Substitutions in a nanobody modelled against ribosomal protein bL21

The target is large ribosomal subunit protein bL21 from Fervidobacterium nodosum: MYAIVENGGKQYKVEVGHLLHTEKMNGVAQGDKVVLDKVVLVKTDDGKVLVGKPYLTNVTITGIVVEHARARKILVGQFIPRKGHKTIKGHRQWYTTIKIENIEIK

The starting binder is a 115-residue nanobody (VHH): EVQLVESGGGLVQTGDSLRLSCAASGSDIGIYTLAWFRQAPGKQRELVARVSTSGSTEYADFAKVRFTISRDTAKQTVYLQMSSLRPEDTAVYYCAVPLVFGNYWGQGTQVTVSS

Backbone model:
């Protein structure tokens, strides 16, 4: 089972048990439960595809904050350096790591 | 989606106490971490306090002694008790639900502390 979520015109695939690296979240600490909103699609394990119009309102995605840390390298899956493109190098940015705990369809 | 409505702001004197309330609707807030933020004129919005789903709290340094966050899950409400208010506490106070991408925000309530 996976879901597609939207942020800033971009789409992200999320699955239970995977880690998501995002910009530092203010107002949460390690161990807090957090919600991922704007679910556009869910593909179930039995192959059904639920599609939002534009968002699914009956789907709740929850995660748990694993850590807040400063970046030392490019995050997997979202930032691939390309020739001729600006990348964030040498400047350490704070990020939050979220473990996806549940995708619930009500 | 959660809708948040703050209340309890106003004009007070240095040294006064004030209790802010945030009423939530739209879904059960028992599954969310809740927070208060504030924004003074010309400044960035900053965290004041948060309360987790288990009741664990954390405060900004300026708030640790003077402010208390609490939640009432039965009333779907989060509170900020502010004491010993100072002119530096003058700001718009926002109730928030932190999300992985962004926040749900209320419209804010003005707190003005005169000397």
């Amino acid at each position: 089972m996976y879901a597609i979520v939207e942020n800033g015109g971009k789409q992200y695939k999320v699955e239970v048990g995977h880690l998501l690296h995002t910009e530092k979240m203010n107002g949460v600490a390690q161990g807090d439960k957090v919600v991922l909103d704007k679910v556009v699609l869910v593909k179930t394990d039995d192959g059904k595809v639920l599609v939002g119009k534009p968002y699914l309102t009956n789907v709740t995605i929850t995660g748990i904050v694993v850590e807040h840390a400063r970046a030392r390298k490019i995050l997997v899956g979202q930032f691939i350096p390309r020739k001729g493109h600006k990348t964030i190098k040498g400047h350490r940015q704070w990020y939050t790591t979220i473990k996806i705990e549940n995708i619930e369809i009500k | 989606e959660v809708q948040l409505v703050e209340s309890g702001g106003g004009l007070v004197q240095t040294g006064d106490s004030l209790r802010l309330s945030c009423a939530a609707s739209g879904s059960d807030i028992g599954i969310y971490t809740l927070a208060w933020f504030r924004q003074a004129p010309g400044k960035q919005r900053e965290l004041v306090a948060r309360v987790s789903t288990s009741g664990s709290t954390e405060y900004a340094d300026f708030a640790k002694v003077r402010f208390t966050i609490s939640r009432d899950t039965a009333k779907q409400t989060v509170y900020l008790q502010m004491s010993s208010l100072r002119p530096e506490d003058t700001a718009v106070y926002y109730c928030a639900v932190p999300l992985v991408f962004g926040n749900y925000w209320g419209q804010g309530t003005q707190v003005t502390v005169s000397s």

The site on the target combines strand residues (V5, N7, Y12, T22, D32 to V35, I98) with the loop from M25 to A29 and the loop residues L36 and D37. Numbering runs sequentially along each chain and follows no antibody scheme. All structures and changes in binding described here are computed predictions, not measurements.

In the starting model, the binder's CDR3 lies across the strands. Its V100 sits among target T22, M25, V34, L36 and I98 and forms a backbone hydrogen bond with V35. Binder F101 rests on target N7 and Y12, and binder Y104 hydrogen-bonds to target D37. Binder Y32 and L99 meet target V35, while binder T33, F37, L47, R50 and P98 gather around target N26 to V28. Each candidate is compared with the template, the best design up to that point.

1. R50K, in the binder's CDR2, gives a poorer predicted binder. Arginine lies against target G27 and V28 and forms a salt bridge with D32, whereas the lysine candidate cannot be placed reliably. Lysine keeps the charge, so the longer reach or flat guanidinium group of arginine may matter. The template keeps R50.

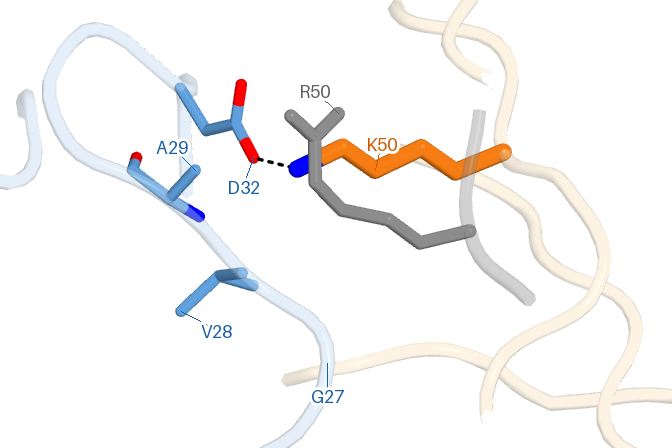
R50K beside target G27, V28, A29 and D32, with the old side chain in gray, the new one in orange and target residues in blue. The close-ups each come from a single predicted structure, whose polar contacts are dashed; some don't hold up in repeat predictions, and the text doesn't count them.

2. A35P, in CDR1, leaves predicted binding essentially unchanged. Alanine only grazes target G27, and proline settles against it. Binder T33, R50 and F101 gain contacts with target D32, A29 and V5, respectively, but binder L47, R50 and P98 lose G27. Gains and losses appear to cancel, and A35 stays.

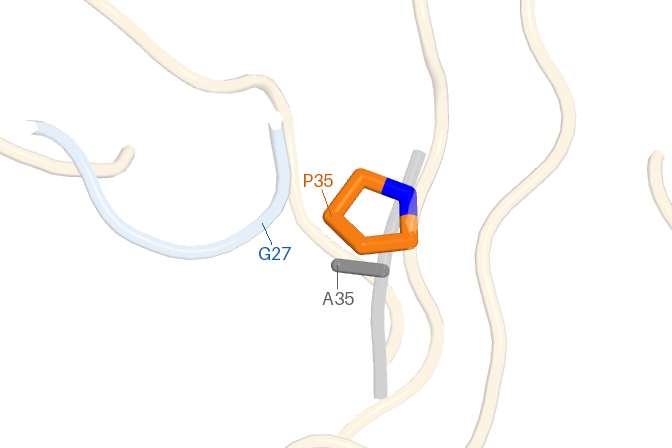
A35P shown with target G27.

3. F101K, in CDR3, is predicted to weaken binding sharply. The phenyl ring covers target N7 and Y12, and with lysine no dependable binding arrangement emerges. A flexible, charged chain is probably a poor replacement for a flat nonpolar face here. The candidate is dropped.

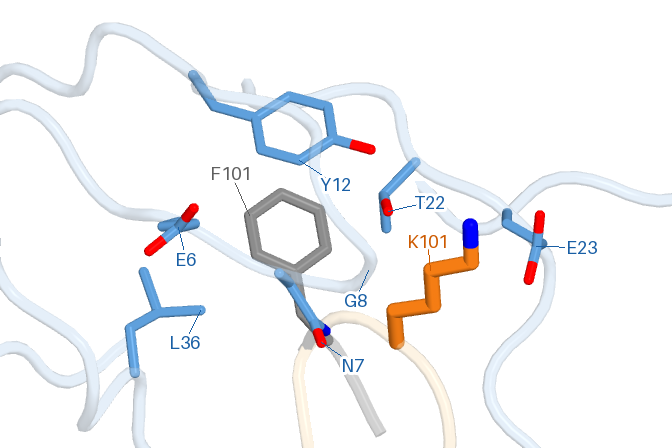
F101K among target residues including N7, Y12, T22 and L36.

4. With F101V, the modelled interface deteriorates severely, and the binder's position becomes uncertain. Valine is nonpolar but short and branched, and it probably cannot span target N7 and Y12 as the ring does. Hydrophobicity alone seems insufficient, and F101 remains.

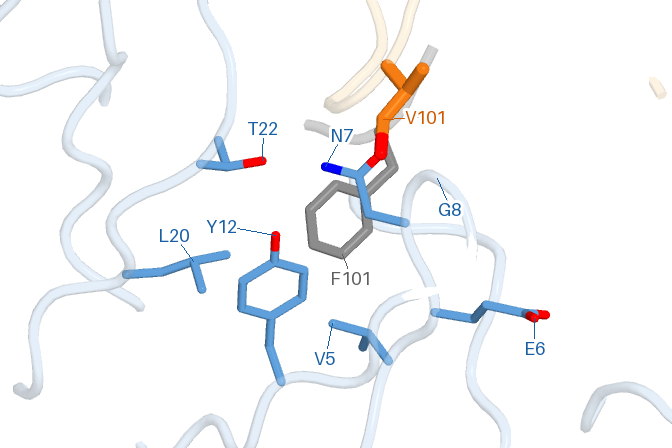
F101V with target V5, N7, Y12, L20, T22 and neighbors.

5. P98F, in CDR3, makes no appreciable difference to predicted binding. Phenylalanine meets target G27 and V28, as proline does. Binder I31 and T53 gain target V35 and K33, and binder R50 hydrogen-bonds to the G27 backbone. In exchange, binder F37 loses target N26, L47 loses G27, and Y104 loses its hydrogen bond to D37. The position seems to tolerate a larger nonpolar group, but the template keeps P98.

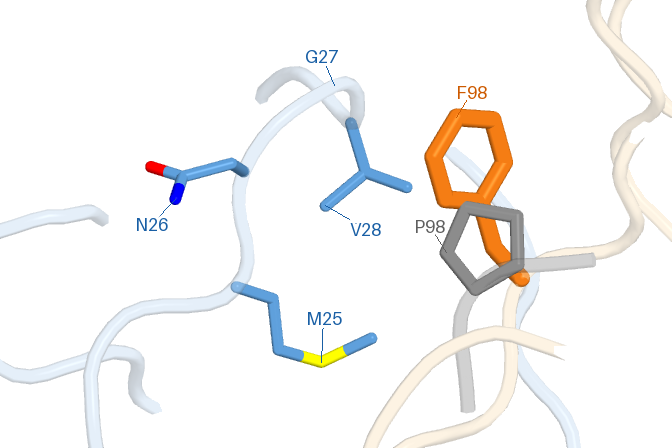
P98F against the target loop from M25 to V28.

6. F101M is predicted to diminish binding, though less drastically than lysine or valine. Methionine is long and nonpolar and might partly replace the ring on target N7 and Y12, but the model is too uncertain to show this. The substitution is not retained.

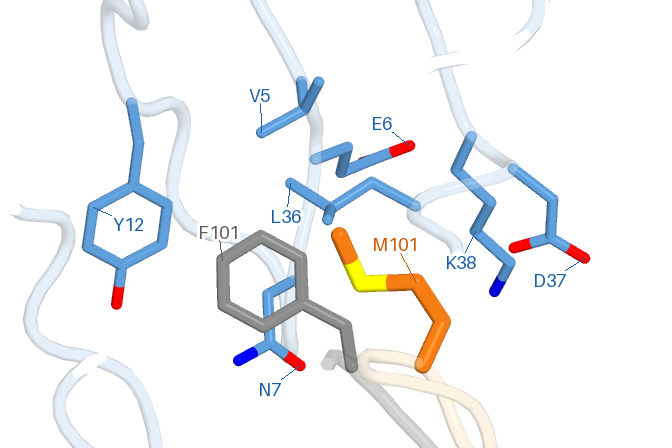
F101M near target residues including V5, N7, Y12 and L36.

7. T33I in CDR1, combined with F101N, yields a poorer predicted binder. In the template, T33 touches target V28 and hydrogen-bonds to the K33 backbone, while F101 covers N7 and Y12. The candidate lacks both the hydroxyl and the ring and has no well-defined placement. The two effects cannot be separated, and neither substitution is kept.

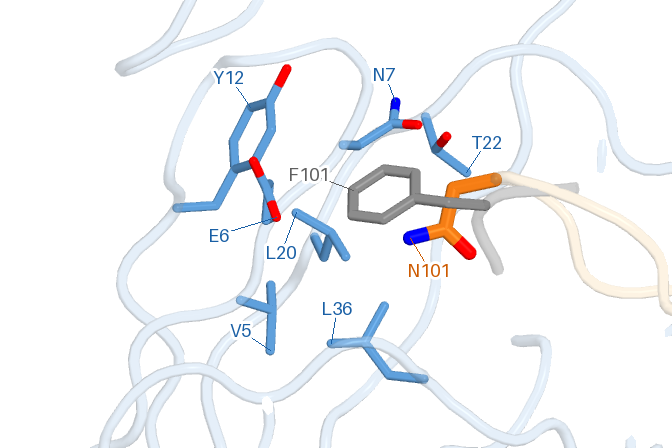
F101N, with the candidate laid onto the template's pose, near target V5, N7, Y12, L20 and T22.

8. T33P, together with E58D in CDR2, is predicted to strengthen binding. Proline gives up the hydrogen bond to target K33 but keeps V28 and adds V34, so its compact ring may suit this pair of valines. Binder E58 only brushes target A29, and the shorter aspartate makes no lasting contact, while binder R50 now reaches A29. Neither substitution is tested alone, so the gain belongs to the pair. Both enter the template.

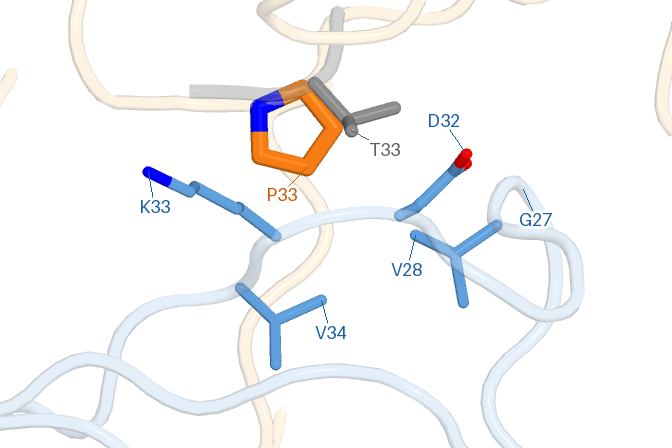
T33P with target G27, V28, D32, K33 and V34.

9. P98Q is predicted to weaken binding greatly. Proline rests on target G27 and V28, and the glutamine candidate finds no reliable fit. Since phenylalanine is tolerated here, size is an unlikely cause, and a polar amide may simply be ill-suited to this nonpolar spot. P98 is retained.

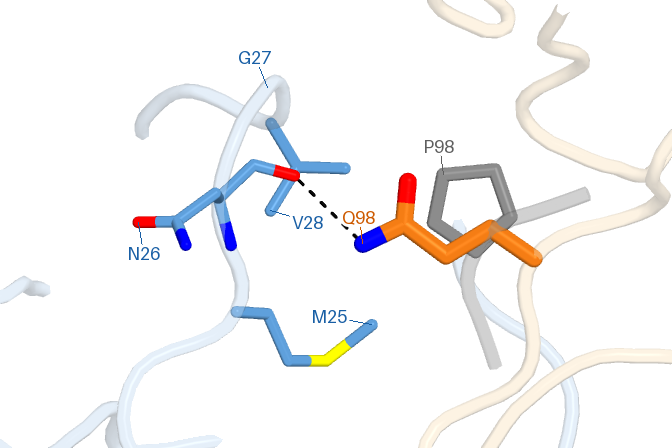
P98Q beside target M25, N26, G27 and V28.

10. F101I makes a much poorer predicted binder. In the current template, the ring contacts target V5 as well as N7 and Y12, but with isoleucine the complex is poorly defined. As with valine, a branched aliphatic chain apparently cannot stand in for the flat ring. The template is unchanged.

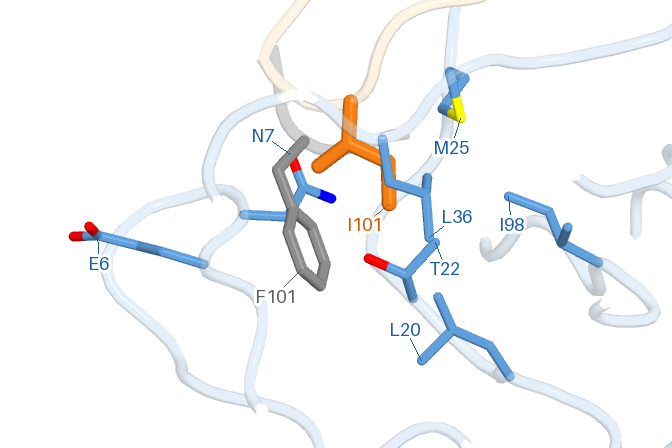
F101I among target residues including N7, L20, T22, M25 and L36.

11. The modelled interface also deteriorates steeply with F101H, and no trustworthy arrangement is found. Histidine offers a flat ring, but a smaller and more polar one. The surface formed by target V5, N7 and Y12 therefore seems to prefer a ring that is both broad and nonpolar. F101 stays.

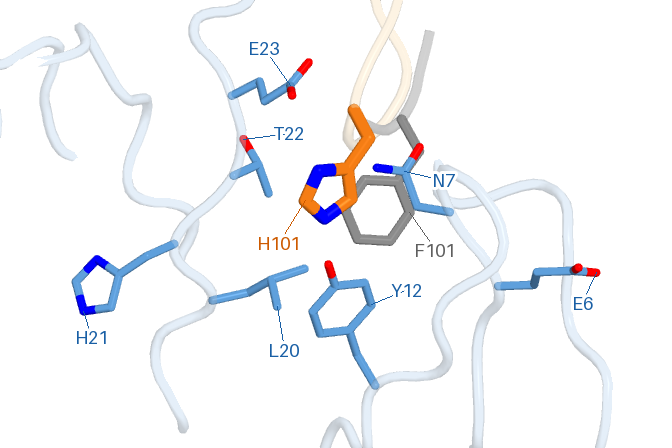
F101H near target N7, Y12, L20, T22 and adjacent residues.

12. S52K in CDR2, paired with V100Y in CDR3, is predicted to diminish binding greatly. Binder S52 lies at the fringe of target D32, while V100 nestles among target M25, V34, L36 and I98 and pairs its backbone with V35. The candidate cannot be positioned with confidence. Tyrosine may overfill the valine's pocket, but lysine could equally be responsible. Both are discarded.

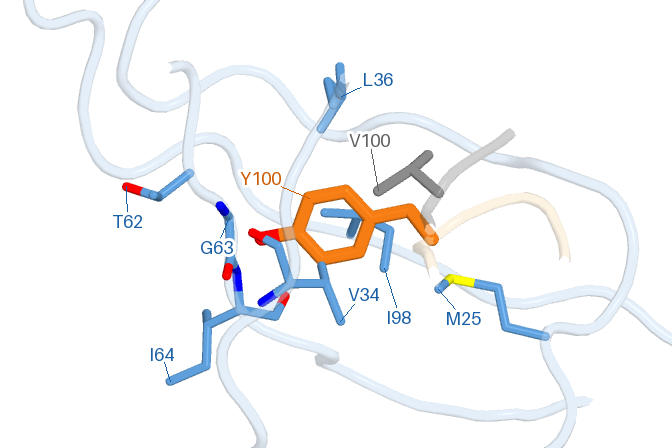
V100Y, with the candidate laid onto the template's pose, near target M25, V34, L36 and I98.

13. S52T alone gives a far poorer predicted binder, again without a settled placement. Serine makes only marginal contact with target D32, so the contacts do not explain so large an effect from one added methyl group. The result does caution against blaming V100Y alone for the previous candidate. The template keeps S52.

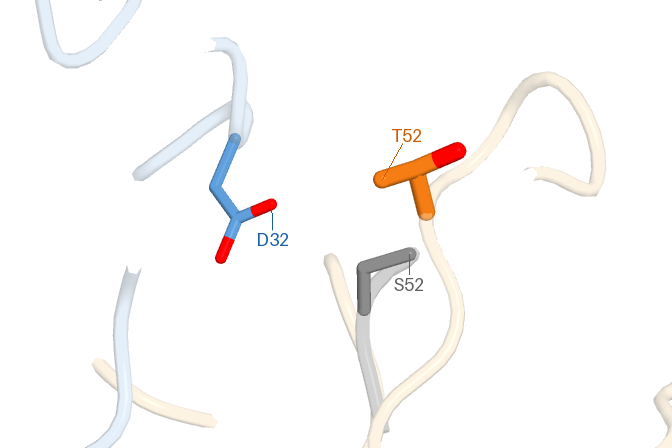
S52T shown with target D32.

14. L99V, in CDR3, is predicted to boost binding. In this template leucine only skims target M25, V35 and D37, and valine does the same. Elsewhere, binder F101 gains target T22 and binder L47 loses G27. Direct contacts do not account for the gain, although a β-branched residue may favor the extended backbone that neighboring V100 presents to the target. V99 joins P33 and D58 in the template.

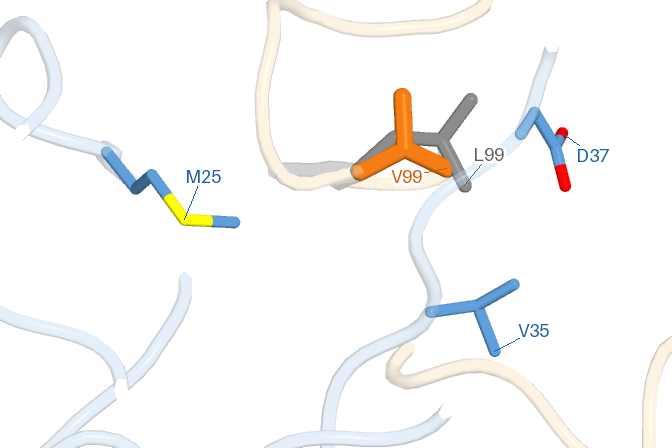
L99V with target M25, V35 and D37.

15. R50Y and T53N, both in CDR2, are together predicted to weaken binding severely. Binder R50 lies along target G27, V28 and A29 and pairs with D32, whereas T53 is only in glancing contact with target K33. The candidate's placement is unresolved. Losing arginine is a plausible cause, given the R50K result, but a contribution from T53N cannot be excluded. Neither is carried forward.

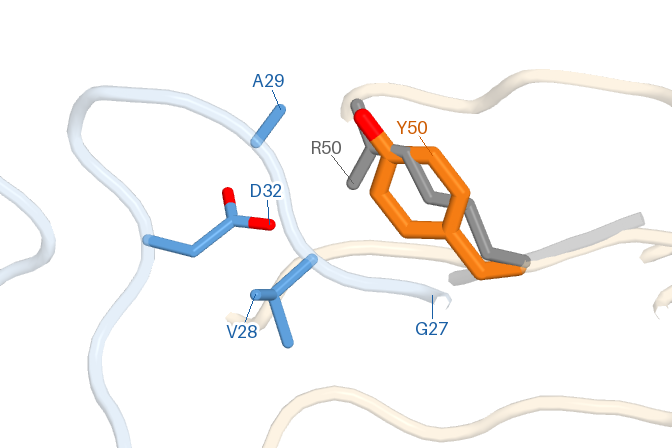
R50Y beside target G27, V28, A29 and D32.

16. With P98I, the modelled interface improves. Isoleucine keeps proline's contact with target V28 and gives up G27, which binder L47 regains, while binder V99 now rests against target D37. A branched nonpolar chain appears to suit V28, consistent with the tolerance of phenylalanine and the poor showing of glutamine. The substitution enters the template.

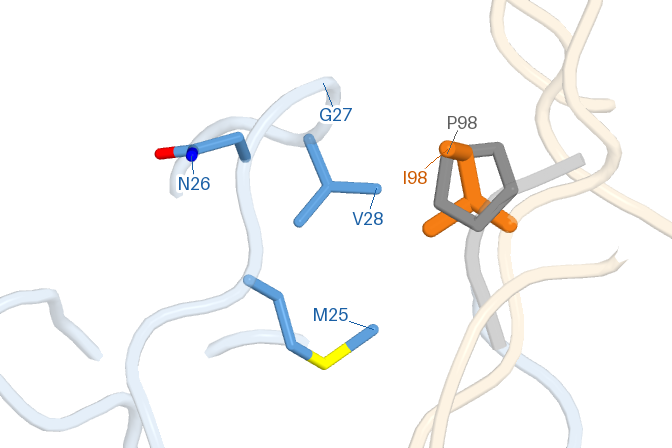
P98I against target M25, N26, G27 and V28.

The best design carries T33P, E58D, P98I and L99V: EVQLVESGGGLVQTGDSLRLSCAASGSDIGIYPLAWFRQAPGKQRELVARVSTSGSTDYADFAKVRFTISRDTAKQTVYLQMSSLRPEDTAVYYCAVIVVFGNYWGQGTQVTVSS

It is a far better predicted binder than the starting nanobody, although confidence in its modelled interface is only moderate.

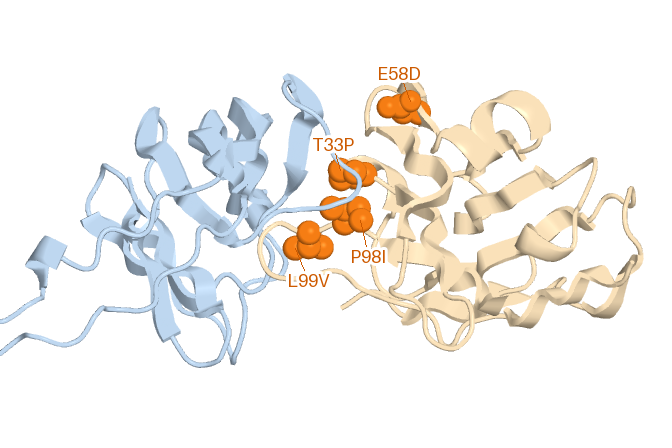
The whole final complex, with the target in pale blue, the binder in pale orange and side chains that differ from the start as orange spheres.

The predictions favor a largely nonpolar interface centered on CDR3. The clearest preference is for phenylalanine at binder position 101, which in the final model covers target V5, N7, Y12, L20 and T22. Aliphatic, polar and charged replacements all score worse in prediction. Binder V100 sits among target T22, M25, V34 and L36 and keeps its backbone hydrogen bond with V35, though it is never varied alone. Valine is preferred to leucine at binder position 99.

Around target V28, the predictions favor a nonpolar residue at binder position 98, with isoleucine the best of those tried. Binder P33, adopted together with D58, contacts both V28 and V34. Arginine is favored at binder position 50, along target G27 to A29, although its salt bridge with D32 is not evident in the final model. Binder Y32 and Y104 supply hydrogen bonds to target D37. The changes to avoid are replacing binder F101 or R50, placing a polar side chain such as glutamine at position 98, and enlarging S52, even to threonine.